# A nanobody against a collagen-like protein from Pontibacter

An aspartate in a loop-flanked stretch of strand gives this site its character: the starting nanobody surrounds its carboxylate with a positive charge and a cluster of hydroxyl groups. The residue belongs to the target, a collagen-like protein from Pontibacter, possibly represented here by a single domain. Every structure and effect on binding described below comes from computation, not experiment.

Target sequence: MVLAIALGHTACEGDEGPPGPAGAAGAQGPAGPAGPQGQPGESGAARVLDFSVDFEADTAGNYSTGINFAETENFDLTILDSDVVLVYALAGAIDDPEDPESSLLFWSPLPQTYNLEGGGTATYNYAYSRLFLFLFLQSGANLADFPALTDDQVFRLVVVPGDLLNGRKANPTVDLNNYEEVIKYYNIDDSVVRKIQVK

Starting nanobody: EVQLVESGGGLVQAGGSLRLSCAASGSISSVLRMGWYRQAPGKQRVVVASIYFDGYIYYSNSVKGRFTISRDNAKNTVYLQMNSLKPEDTAVYYCWLRTKSLVDYWGQGTQVTVSS

Modelled complex:
């Protein structure tokens, strides 16, 4: 925290300054690893997927969810230790000025912080490995009072292969927190992005 | 401001069906999502189903295959067809709407009671 007077924005209403430091929220771990690793999807190509999840409270009231890549129906991505996994939250939408029957979506990187009705905040964050994506909420509030923040939450996942990060196309100045910069630099086609529900 | 009006709740025997509807009125040109939540006695309010502006549909695992959500875009009305009802479906059902500016609105709720 910088003195970034962030300043009335929630995670989904715009790109605020960086989220707070990792909280101690005790997130439930994902299920254990699945069987043998599948083949990589497309070596050298970045991939994008929208997914929806429900966050579940543990006995201490901490909300989290885990995604076991091998066990999640329709996930269909293989993630390597060298890959970078980026997760973005929907920050808002407008009518598409080029197609009024459609919407133009704005994506902001996790972590993202929402202001809660009645005061306080809730912050979405994530952690990943080659086998699991773990998402969790950090809040001082009782999130059982906010089911629209815990249930049916949609995120955009972007996987950047390590050979793009370390090969001829490596560019350490690409801001991985800037969705538009990532999409542009890695030539990601986000015009049609498949969306899955994680069970 | 948006107002949500639910209808269609009531008492039904297990195995029966009900159809809920929810009409949105007011400043509704900016709808991102509409859906249904429910709150059983002594339980948290939880999602049942939602439908996104692009037609994507979400169902909770407890209702998938039995409930069907649909939307009439011209009327900004969302429907929940509830088939094969169980006593565990007994709850107050709330209509919910999220705008493109991520502002949420809730209906006042309609009671659904499923007797054994």
């Amino acid at each position: 925290m910088v003195l970034a007077i962030a300043l009335g924005h929630t995670a989904c209403e715009g790109d605020e300054g960086p989220p707070g430091p990792a909280g101690a929220a005790g997130a439930q771990g994902p299920a254990g690893p699945a069987g043998p690793q599948g083949q990589p999807g497309e070596s050298g190509a970045a991939r994008v997927l929208d997914f929806s999840v429900d966050f579940e409270a543990d006995t201490a009231g901490n909300y989290s969810t885990g995604i076991n890549f091998a066990e999640t129906e329709n996930f269909d991505l293989t993630i390597l230790d060298s890959d970078v996994v980026l997760v973005y939250a929907l920050a808002g939408a407008i009518d598409d000025p080029e197609d009024p029957e459609s919407s133009l979506l704005f994506w902001s990187p996790l972590p993202q912080t929402y202001n809660l009705e009645g005061g306080g905040t809730a912050t979405y964050n994530y952690a990943y490995s080659r086998l699991f994506l773990f998402l969790f909420l950090q809040s001082g509030a009782n999130l059982a009072d906010f089911p629209a923040l815990t249930d049916d939450q949609v995120f955009r996942l972007v996987v950047v292969p390590g050979d793009l990060l370390n090969g001829r196309k490596a560019n350490p100045t690409v801001d991985l927190n800037n969705y538009e910069e990532v999409i542009k630099y890695y030539n990601i086609d986000d015009s049609v992005v498949r969306k899955i529900q994680v069970k | 401001e948006v107002q949500l009006v639910e209808s269609g709740g009531g008492l039904v025997q297990a195995g029966g069906s009900l159809r809920l509807s929810c009409a949105a009125s007011g400043s509704i040109s900016s709808v991102l999502r509409m859906g249904w939540y429910r709150q059983a006695p002594g339980k948290q309010r939880v999602v049942v189903a939602s439908i996104y502006f692009d037609g994507y549909i979400y169902y909770s695992n407890s209702v998938k295959g039995r409930f069907t959500i649909s939307r009439d875009n011209a009327k900004n009305t969302v429907y929940l067809q509830m088939n094969s009802l169980k006593p565990e479906d007994t709850a107050v059902y709330y209509c919910w709407l999220r705008t493109k500016s991520l502002v949420d609105y809730w209906g006042q709720g309609t009671q659904v009671t499923v007797s054994s």

Numbering runs sequentially along each chain and follows no antibody scheme. The aspartate is target D152, and it meets binder R33, S50 and Y52. Around it, the binder's CDR2 loop reaches target S52, K195 and Q197, CDR3 lies along target A91 to D95, and framework residues cover a helical segment at target P147 and A148. Mutations always refer to the binder. Each variant is compared with the template, the best design up to that point.

## CDR2 and CDR3 on the target's strands

The S50R+L102P variant is predicted to be a far worse binder than the template, and it has no reliable docked arrangement. In the template, binder S50 hydrogen-bonds to target D152, while L102 rests on target A91 and G92. Arginine complements aspartate in charge but may be too large for a serine's place, and proline constrains the CDR3 backbone. Either could be responsible.

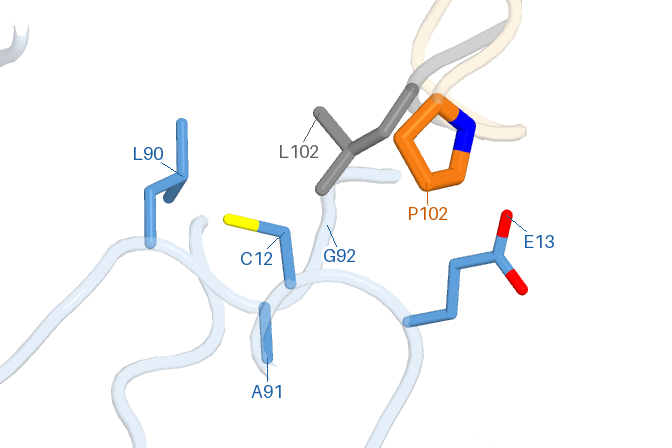
L102P, overlaid on the template pose near target L90, A91 and G92, with the old side chain gray, the new one orange and target residues blue. Here and below, any dashes link polar atoms that lie close in one sampled model; only those that persist from model to model count as bonds in the text.

For K100R+D104L, the computed verdict is strongly detrimental. Binder K100 pairs its backbone with target A93, forms a salt bridge with target D95 and hydrogen-bonds to target S103. R100 merely lies against target A93 and I94, and the binder shifts, losing some CDR2 contacts. Position 104 only grazes target A148 before and after. The lost polar bonds suggest that positive charge alone cannot reproduce the lysine's fit.

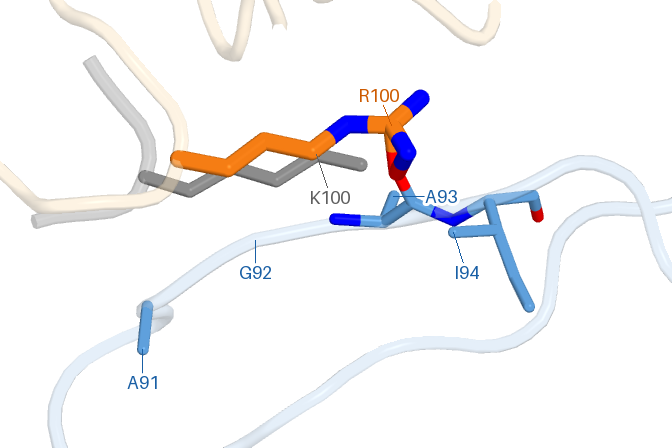
K100R beside target A93 and I94, with the template overlaid on the new pose.

Predicted affinity falls sharply with Y52A+K100L, and the binder finds no dependable placement. Binder Y52 ordinarily hydrogen-bonds to target D152 and touches V154, both probably beyond an alanine's reach. Leucine at 100 has no amino group to offer target D95. The two potential losses cannot be separated.

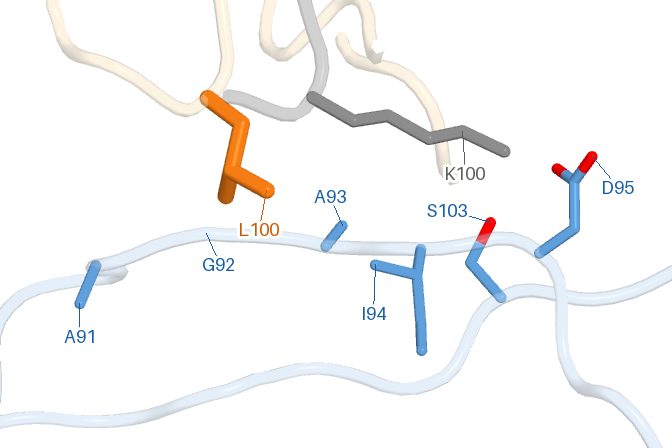
K100L near target A93, D95 and S103.

The Y58A+L102F variant is expected to associate much less readily than the template. Binder Y58 hydrogen-bonds to target D54 and lies against target D152 and Q197, whereas alanine scarcely reaches the latter pair. F102 keeps target A91 and G92 and adds L90. Elsewhere, binder S30 gains a hydrogen bond to target D95, and binder Y56 loses one to target S52. The added contacts apparently do not compensate for the weakened CDR2 edge.

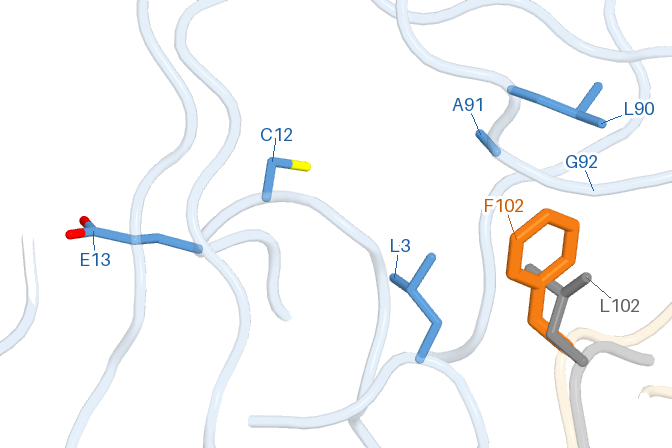
L102F beside target L90, A91 and G92.

Y58Q+L102T makes a far poorer binder in the model, with no trustworthy pose. Glutamine remains polar but lacks the ring that binder Y58 lays on target D152 and Q197. Threonine offers target A91 and G92 less nonpolar surface than leucine does. Which change matters more is unresolved.

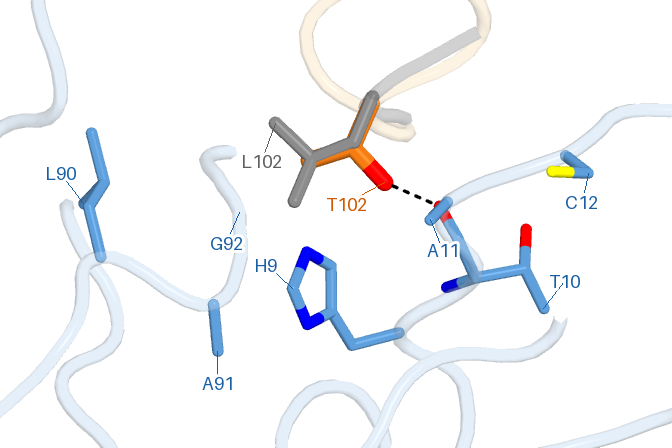
L102T near target L90, A91 and G92.

The computed effect of Y52L+L102R is inconsequential, so the template stays. Binder L52 gives up the tyrosine's contacts with target D152 and V154 and just brushes target L90. R102 leaves target A91 and G92 for Y114, and binder Y56 loses its bond to target S52. Neither Y52 nor L102 therefore seems indispensable, although a gain at one position could mask a loss at the other.

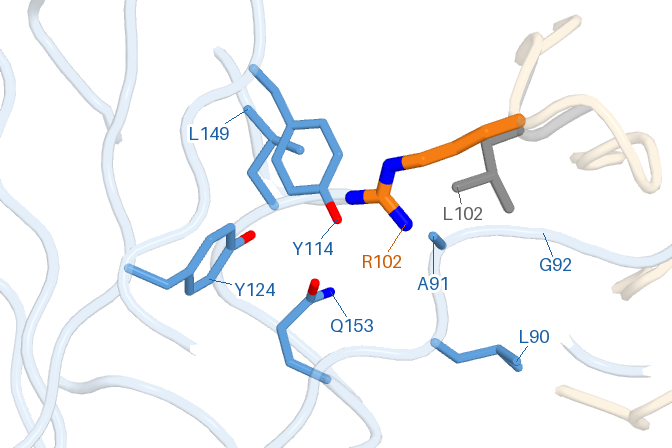
L102R among target A91, G92 and Y114.

With R98S+D104Y, predicted affinity drops steeply and the docking becomes uncertain. Binder R98 donates a hydrogen bond to the backbone of target A148, across a distance that serine is unlikely to span. Tyrosine also adds bulk where binder D104 hardly meets that same alanine.

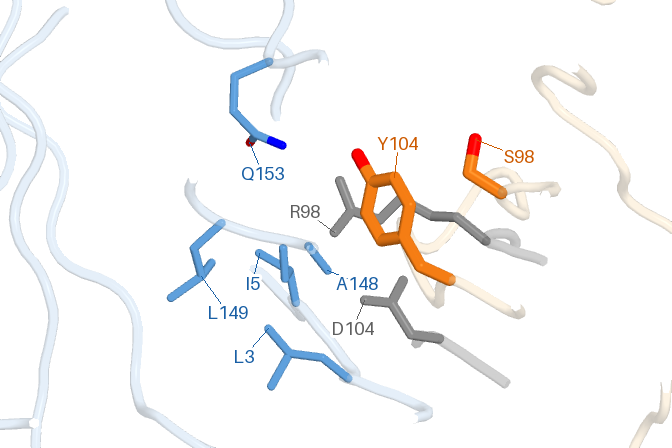
D104Y and R98S near target A148, L149 and Q153.

## The L90 patch and the CDR2 edge

The L32F+Y56H variant is modelled as associating much less readily, and its position on the target is poorly defined. Binder L32, in CDR1, sits against target L90, where a rigid ring may fit badly. Histidine shortens the reach of binder Y56, which hydrogen-bonds to target S52 and lies along K195. Neither explanation can be checked without a pose.

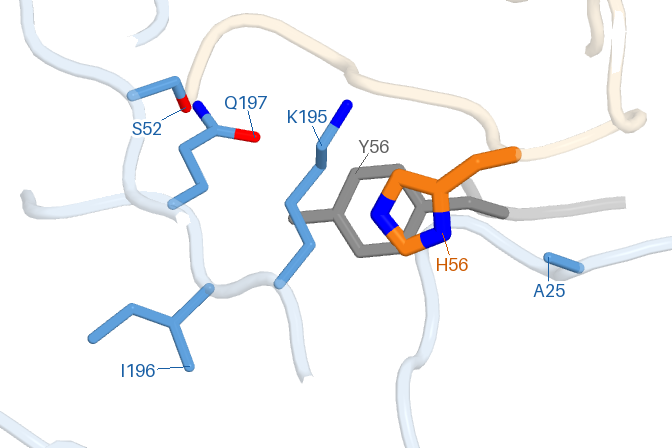
Y56H near target S52, K195 and Q197.

The F53T+Y58N variant is predicted to be a better binder and becomes the template. Binder N58 trades the tyrosine's hydrogen bond to target D54 for one to target S52, and stays against Q197. T53 relinquishes the phenylalanine's packing on target S103 and L105, retaining only a faint touch on S103. As the binder repositions, its N61 meets target K199, while L32 leaves target L90 and Y56 loses target S52. A compact amide plausibly suits this polar edge, but the gain belongs to the pair.

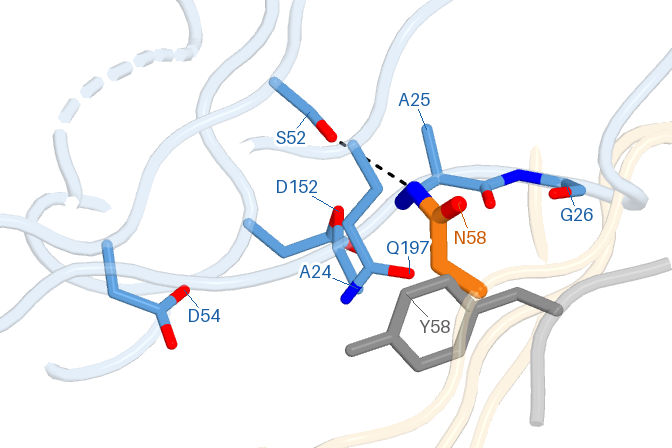
Y58N among target S52, D54, D152 and Q197.

For I57L+L102G, the modelled verdict is detrimental. Binder position 57 makes no lasting contact with either side chain. Glycine at 102 removes the packing on target L3, L90, A91 and G92 seen in the current template. The pose moves, bringing binder Y52 onto target V154 and N58 onto D152, but breaking a bond between binder Q44 and target Y63. The missing side chain at 102 is the likelier cause.

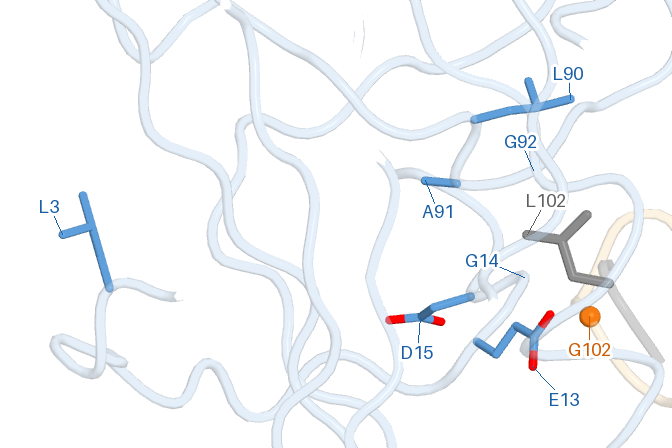
L102G beside target L3, L90, A91 and G92.

Predicted affinity rises with Y52Q+V103L, and both mutations are carried forward. Binder Y52 by now only skims target V154, and Q52 makes similarly light contact with target L90, L105 and V154. Binder position 103 has no persistent partner in either form. The mutated residues' own contacts thus explain little. The benefit may come from an accompanying shift, which returns binder L32 to target L90 and lets T53 hydrogen-bond to target S103, although binder R33 loses its bond to the D152 backbone.

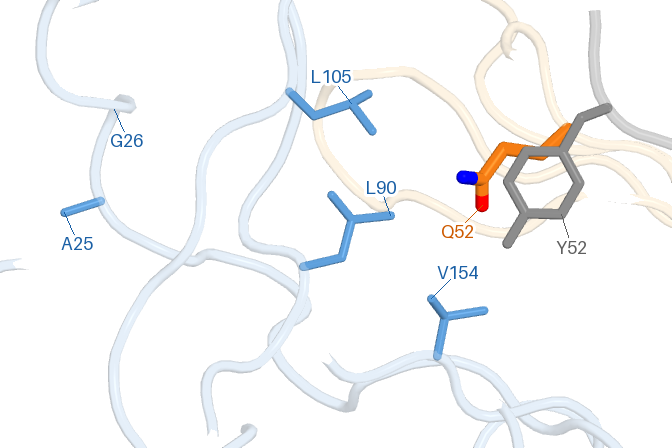
Y52Q near target L90, L105 and V154.

## The helical segment and the strand edges

The W96L+R98M variant is expected to associate far less readily than the template, and no convincing complex emerges. Binder W96 covers target A148, while R98 bonds to that residue's backbone and, in this template, also touches target P18. Leucine offers a smaller face than tryptophan, and methionine has length but no side-chain hydrogen-bond donor. Both holds on the helix are probably weakened.

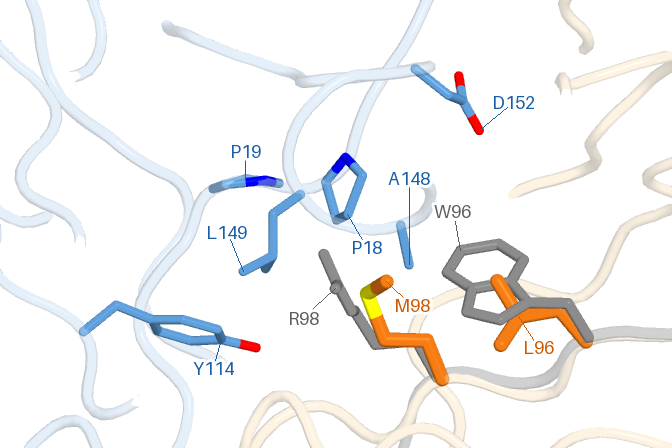
R98M and W96L, overlaid on the template pose near target P18, A148 and L149.

N58D+Y59G is computed to be a much worse binder. In the template, binder N58 hydrogen-bonds to target S52 and D152, and the Y59 backbone bonds to target Q197. The replacements make only glancing contacts, and the shifted binder also loses L32's packing on target L90 and T53's bond to target S103. Aspartate exchanges an amide donor for a negative charge near D152, a likely repulsion, while glycine may loosen the backbone.

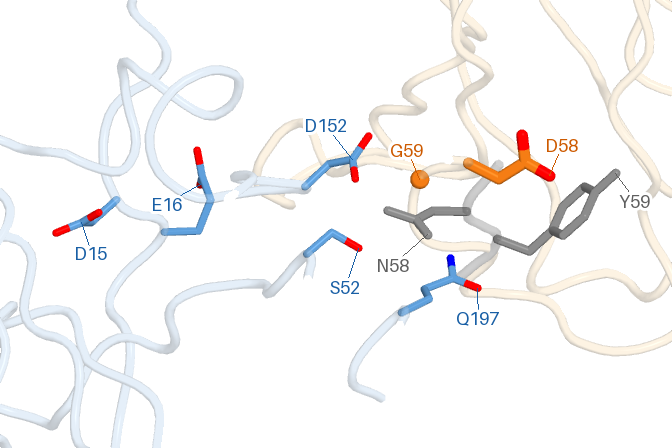
N58D and Y59G near target S52, D152 and Q197.

The computed verdict on R98K+K100M is strongly unfavorable. Binder K98 keeps its charge but only grazes target A148 and L149, without the arginine's hydrogen bond. M100 rests on target G92, having lost the lysine's bonds to target A93, D95 and S103. The binder moves, and L102 leaves target A91 and G92. New packing by binder L32, Q52 and D104 appears to be a poor substitute for these directional interactions.

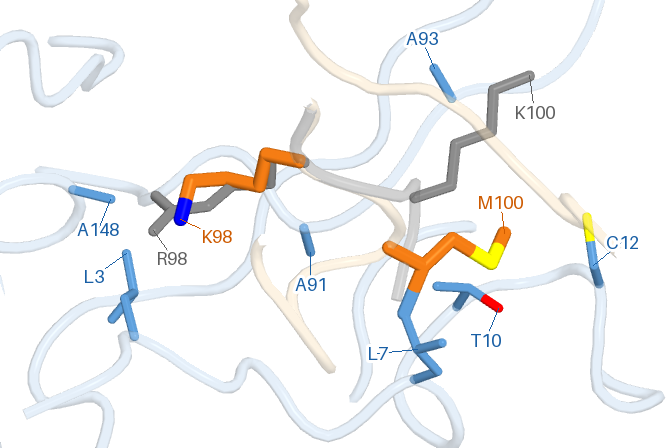
K100M and R98K near target A91, A93 and A148, with the template overlaid on the new pose.

## Both flanks of D152

Modelled affinity declines steeply with L32Y+Y56R, leaving the pose undetermined. Binder Y56 now hydrogen-bonds to the backbones of target S52 and I196 and lies against V154 and K195. Arginine would bring positive charge close to that lysine. Tyrosine at 32, like the earlier phenylalanine, may crowd target L90, but both were paired with a mutation at 56.

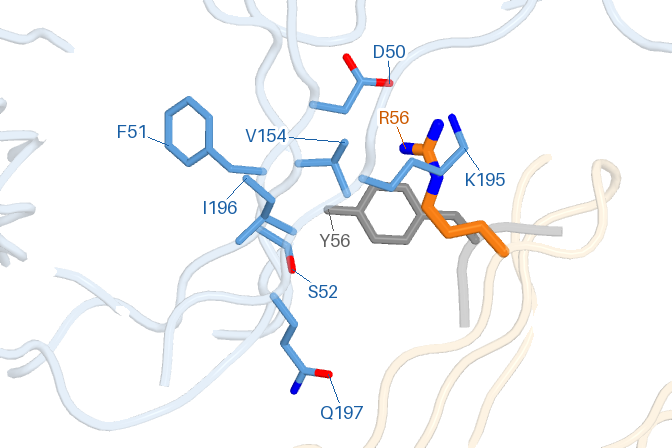
Y56R, overlaid on the template pose near target S52, K195 and I196.

The S50A+R98N variant is predicted to associate much less readily and cannot be placed with confidence. Alanine removes the hydroxyl that binder S50 presents to target D152. Asparagine can donate hydrogen bonds, but is probably too short to reach the target A148 backbone as R98 does.

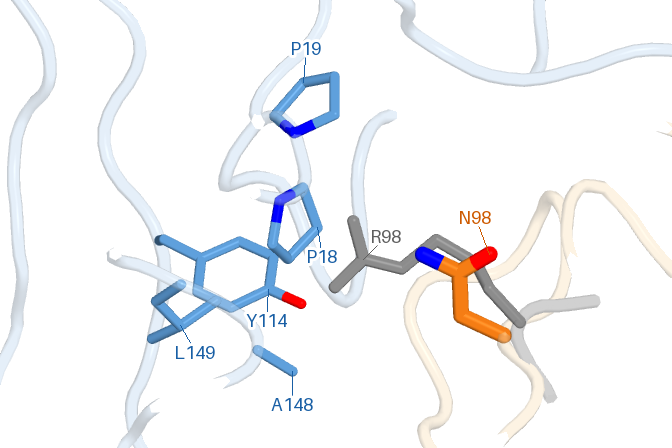
R98N, overlaid on the template pose near target P18, A148 and L149.

S29T+R98L is also a far worse binder by prediction, again without a credible pose. Binder S29 has only marginal contact with target D95, and threonine is a mild change. Leucine at 98 cannot supply the arginine's bond to target A148. Given the other variants at 98, this seems the more probable cause.

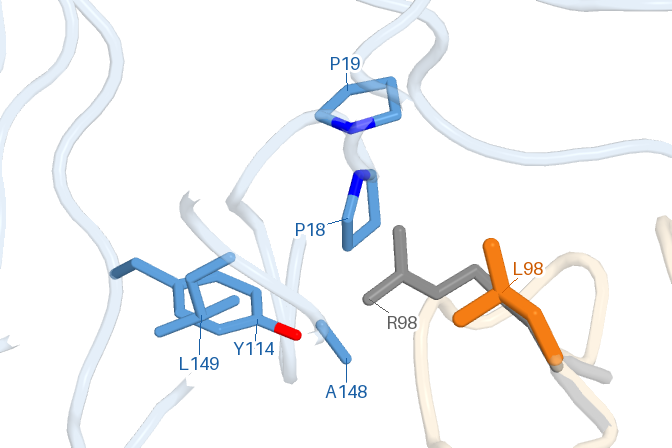
R98L, overlaid on the template pose near target P18, A148 and L149.

For Q52M+Y56S, the computed verdict is beneficial, and the variant becomes the template. Binder M52 settles against target L90 and L105, which glutamine only brushed. A flexible, nonpolar side chain is a natural partner for these leucines. S56 gives up the tyrosine's backbone hydrogen bonds and packing, and hardly reaches target K195. The pose adjusts, and binder R33 regains its bond to the D152 backbone. Serine may allow that movement, or methionine may simply outweigh its cost.

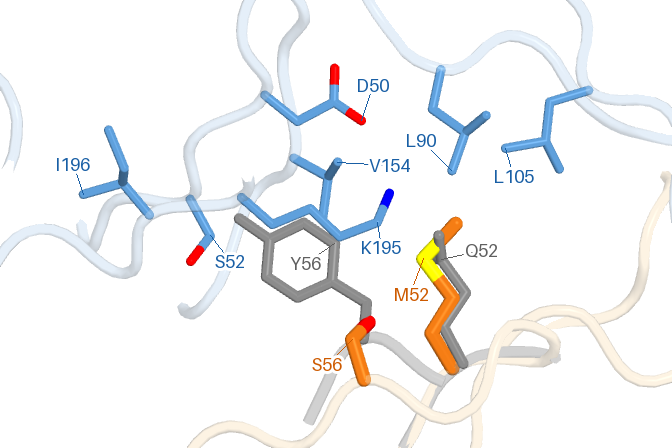
Y56S and Q52M near target S52, L90, L105 and K195.

## The interface as a whole

The best design carries Y52M+F53T+Y56S+Y58N+V103L relative to the start. It is predicted to bind far better than the starting nanobody, with a confidently modelled interface.

Final nanobody: EVQLVESGGGLVQAGGSLRLSCAASGSISSVLRMGWYRQAPGKQRVVVASIMTDGSINYSNSVKGRFTISRDNAKNTVYLQMNSLKPEDTAVYYCWLRTKSLLDYWGQGTQVTVSS

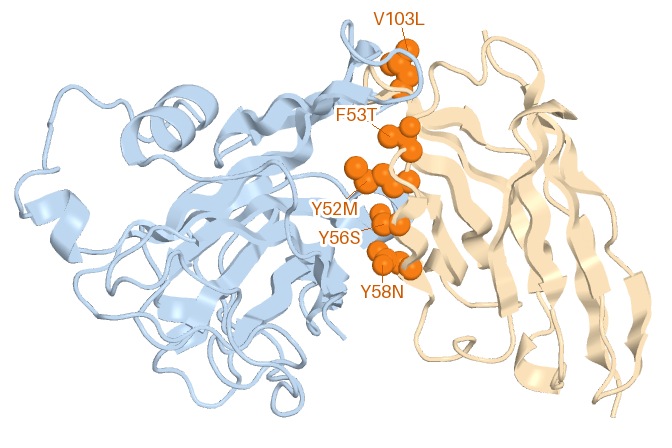
The final complex, with the target pale blue, the binder pale orange and side chains that differ from the start as orange spheres.

The predictions favor a binder that surrounds target D152 with hydrogen-bond donors: R33 with its salt bridge, a small hydroxyl at 50 and a short neutral amide at 58. In CDR3, they favor arginine at 98 for the target A148 backbone and lysine at 100 for target A93, D95 and S103. Every variant replacing either residue fares far worse in the model, even when the charge is preserved.

Nonpolar contacts complete the preferred surface. Binder L32 and M52 cover target L90, with M52 extending to L105, and L102 lies on target A91 and G92. Binder Y37, W96 and W106 meet the helical segment around target A148. In CDR2, the favored design has small polar residues in place of rings at 53, 56 and 58, with T53 bonding to target S103. Binder D54 keeps its salt bridge to target K195, and the Y59 backbone holds target Q197.

The predictions disfavor variants with an aromatic residue at 32, histidine or arginine at 56, alanine, glutamine or aspartate at 58, proline or glycine at 102, or a replacement for S50. Because all mutations come in pairs, each preference remains an inference, and the firmest are those that recur: keep R98 and K100.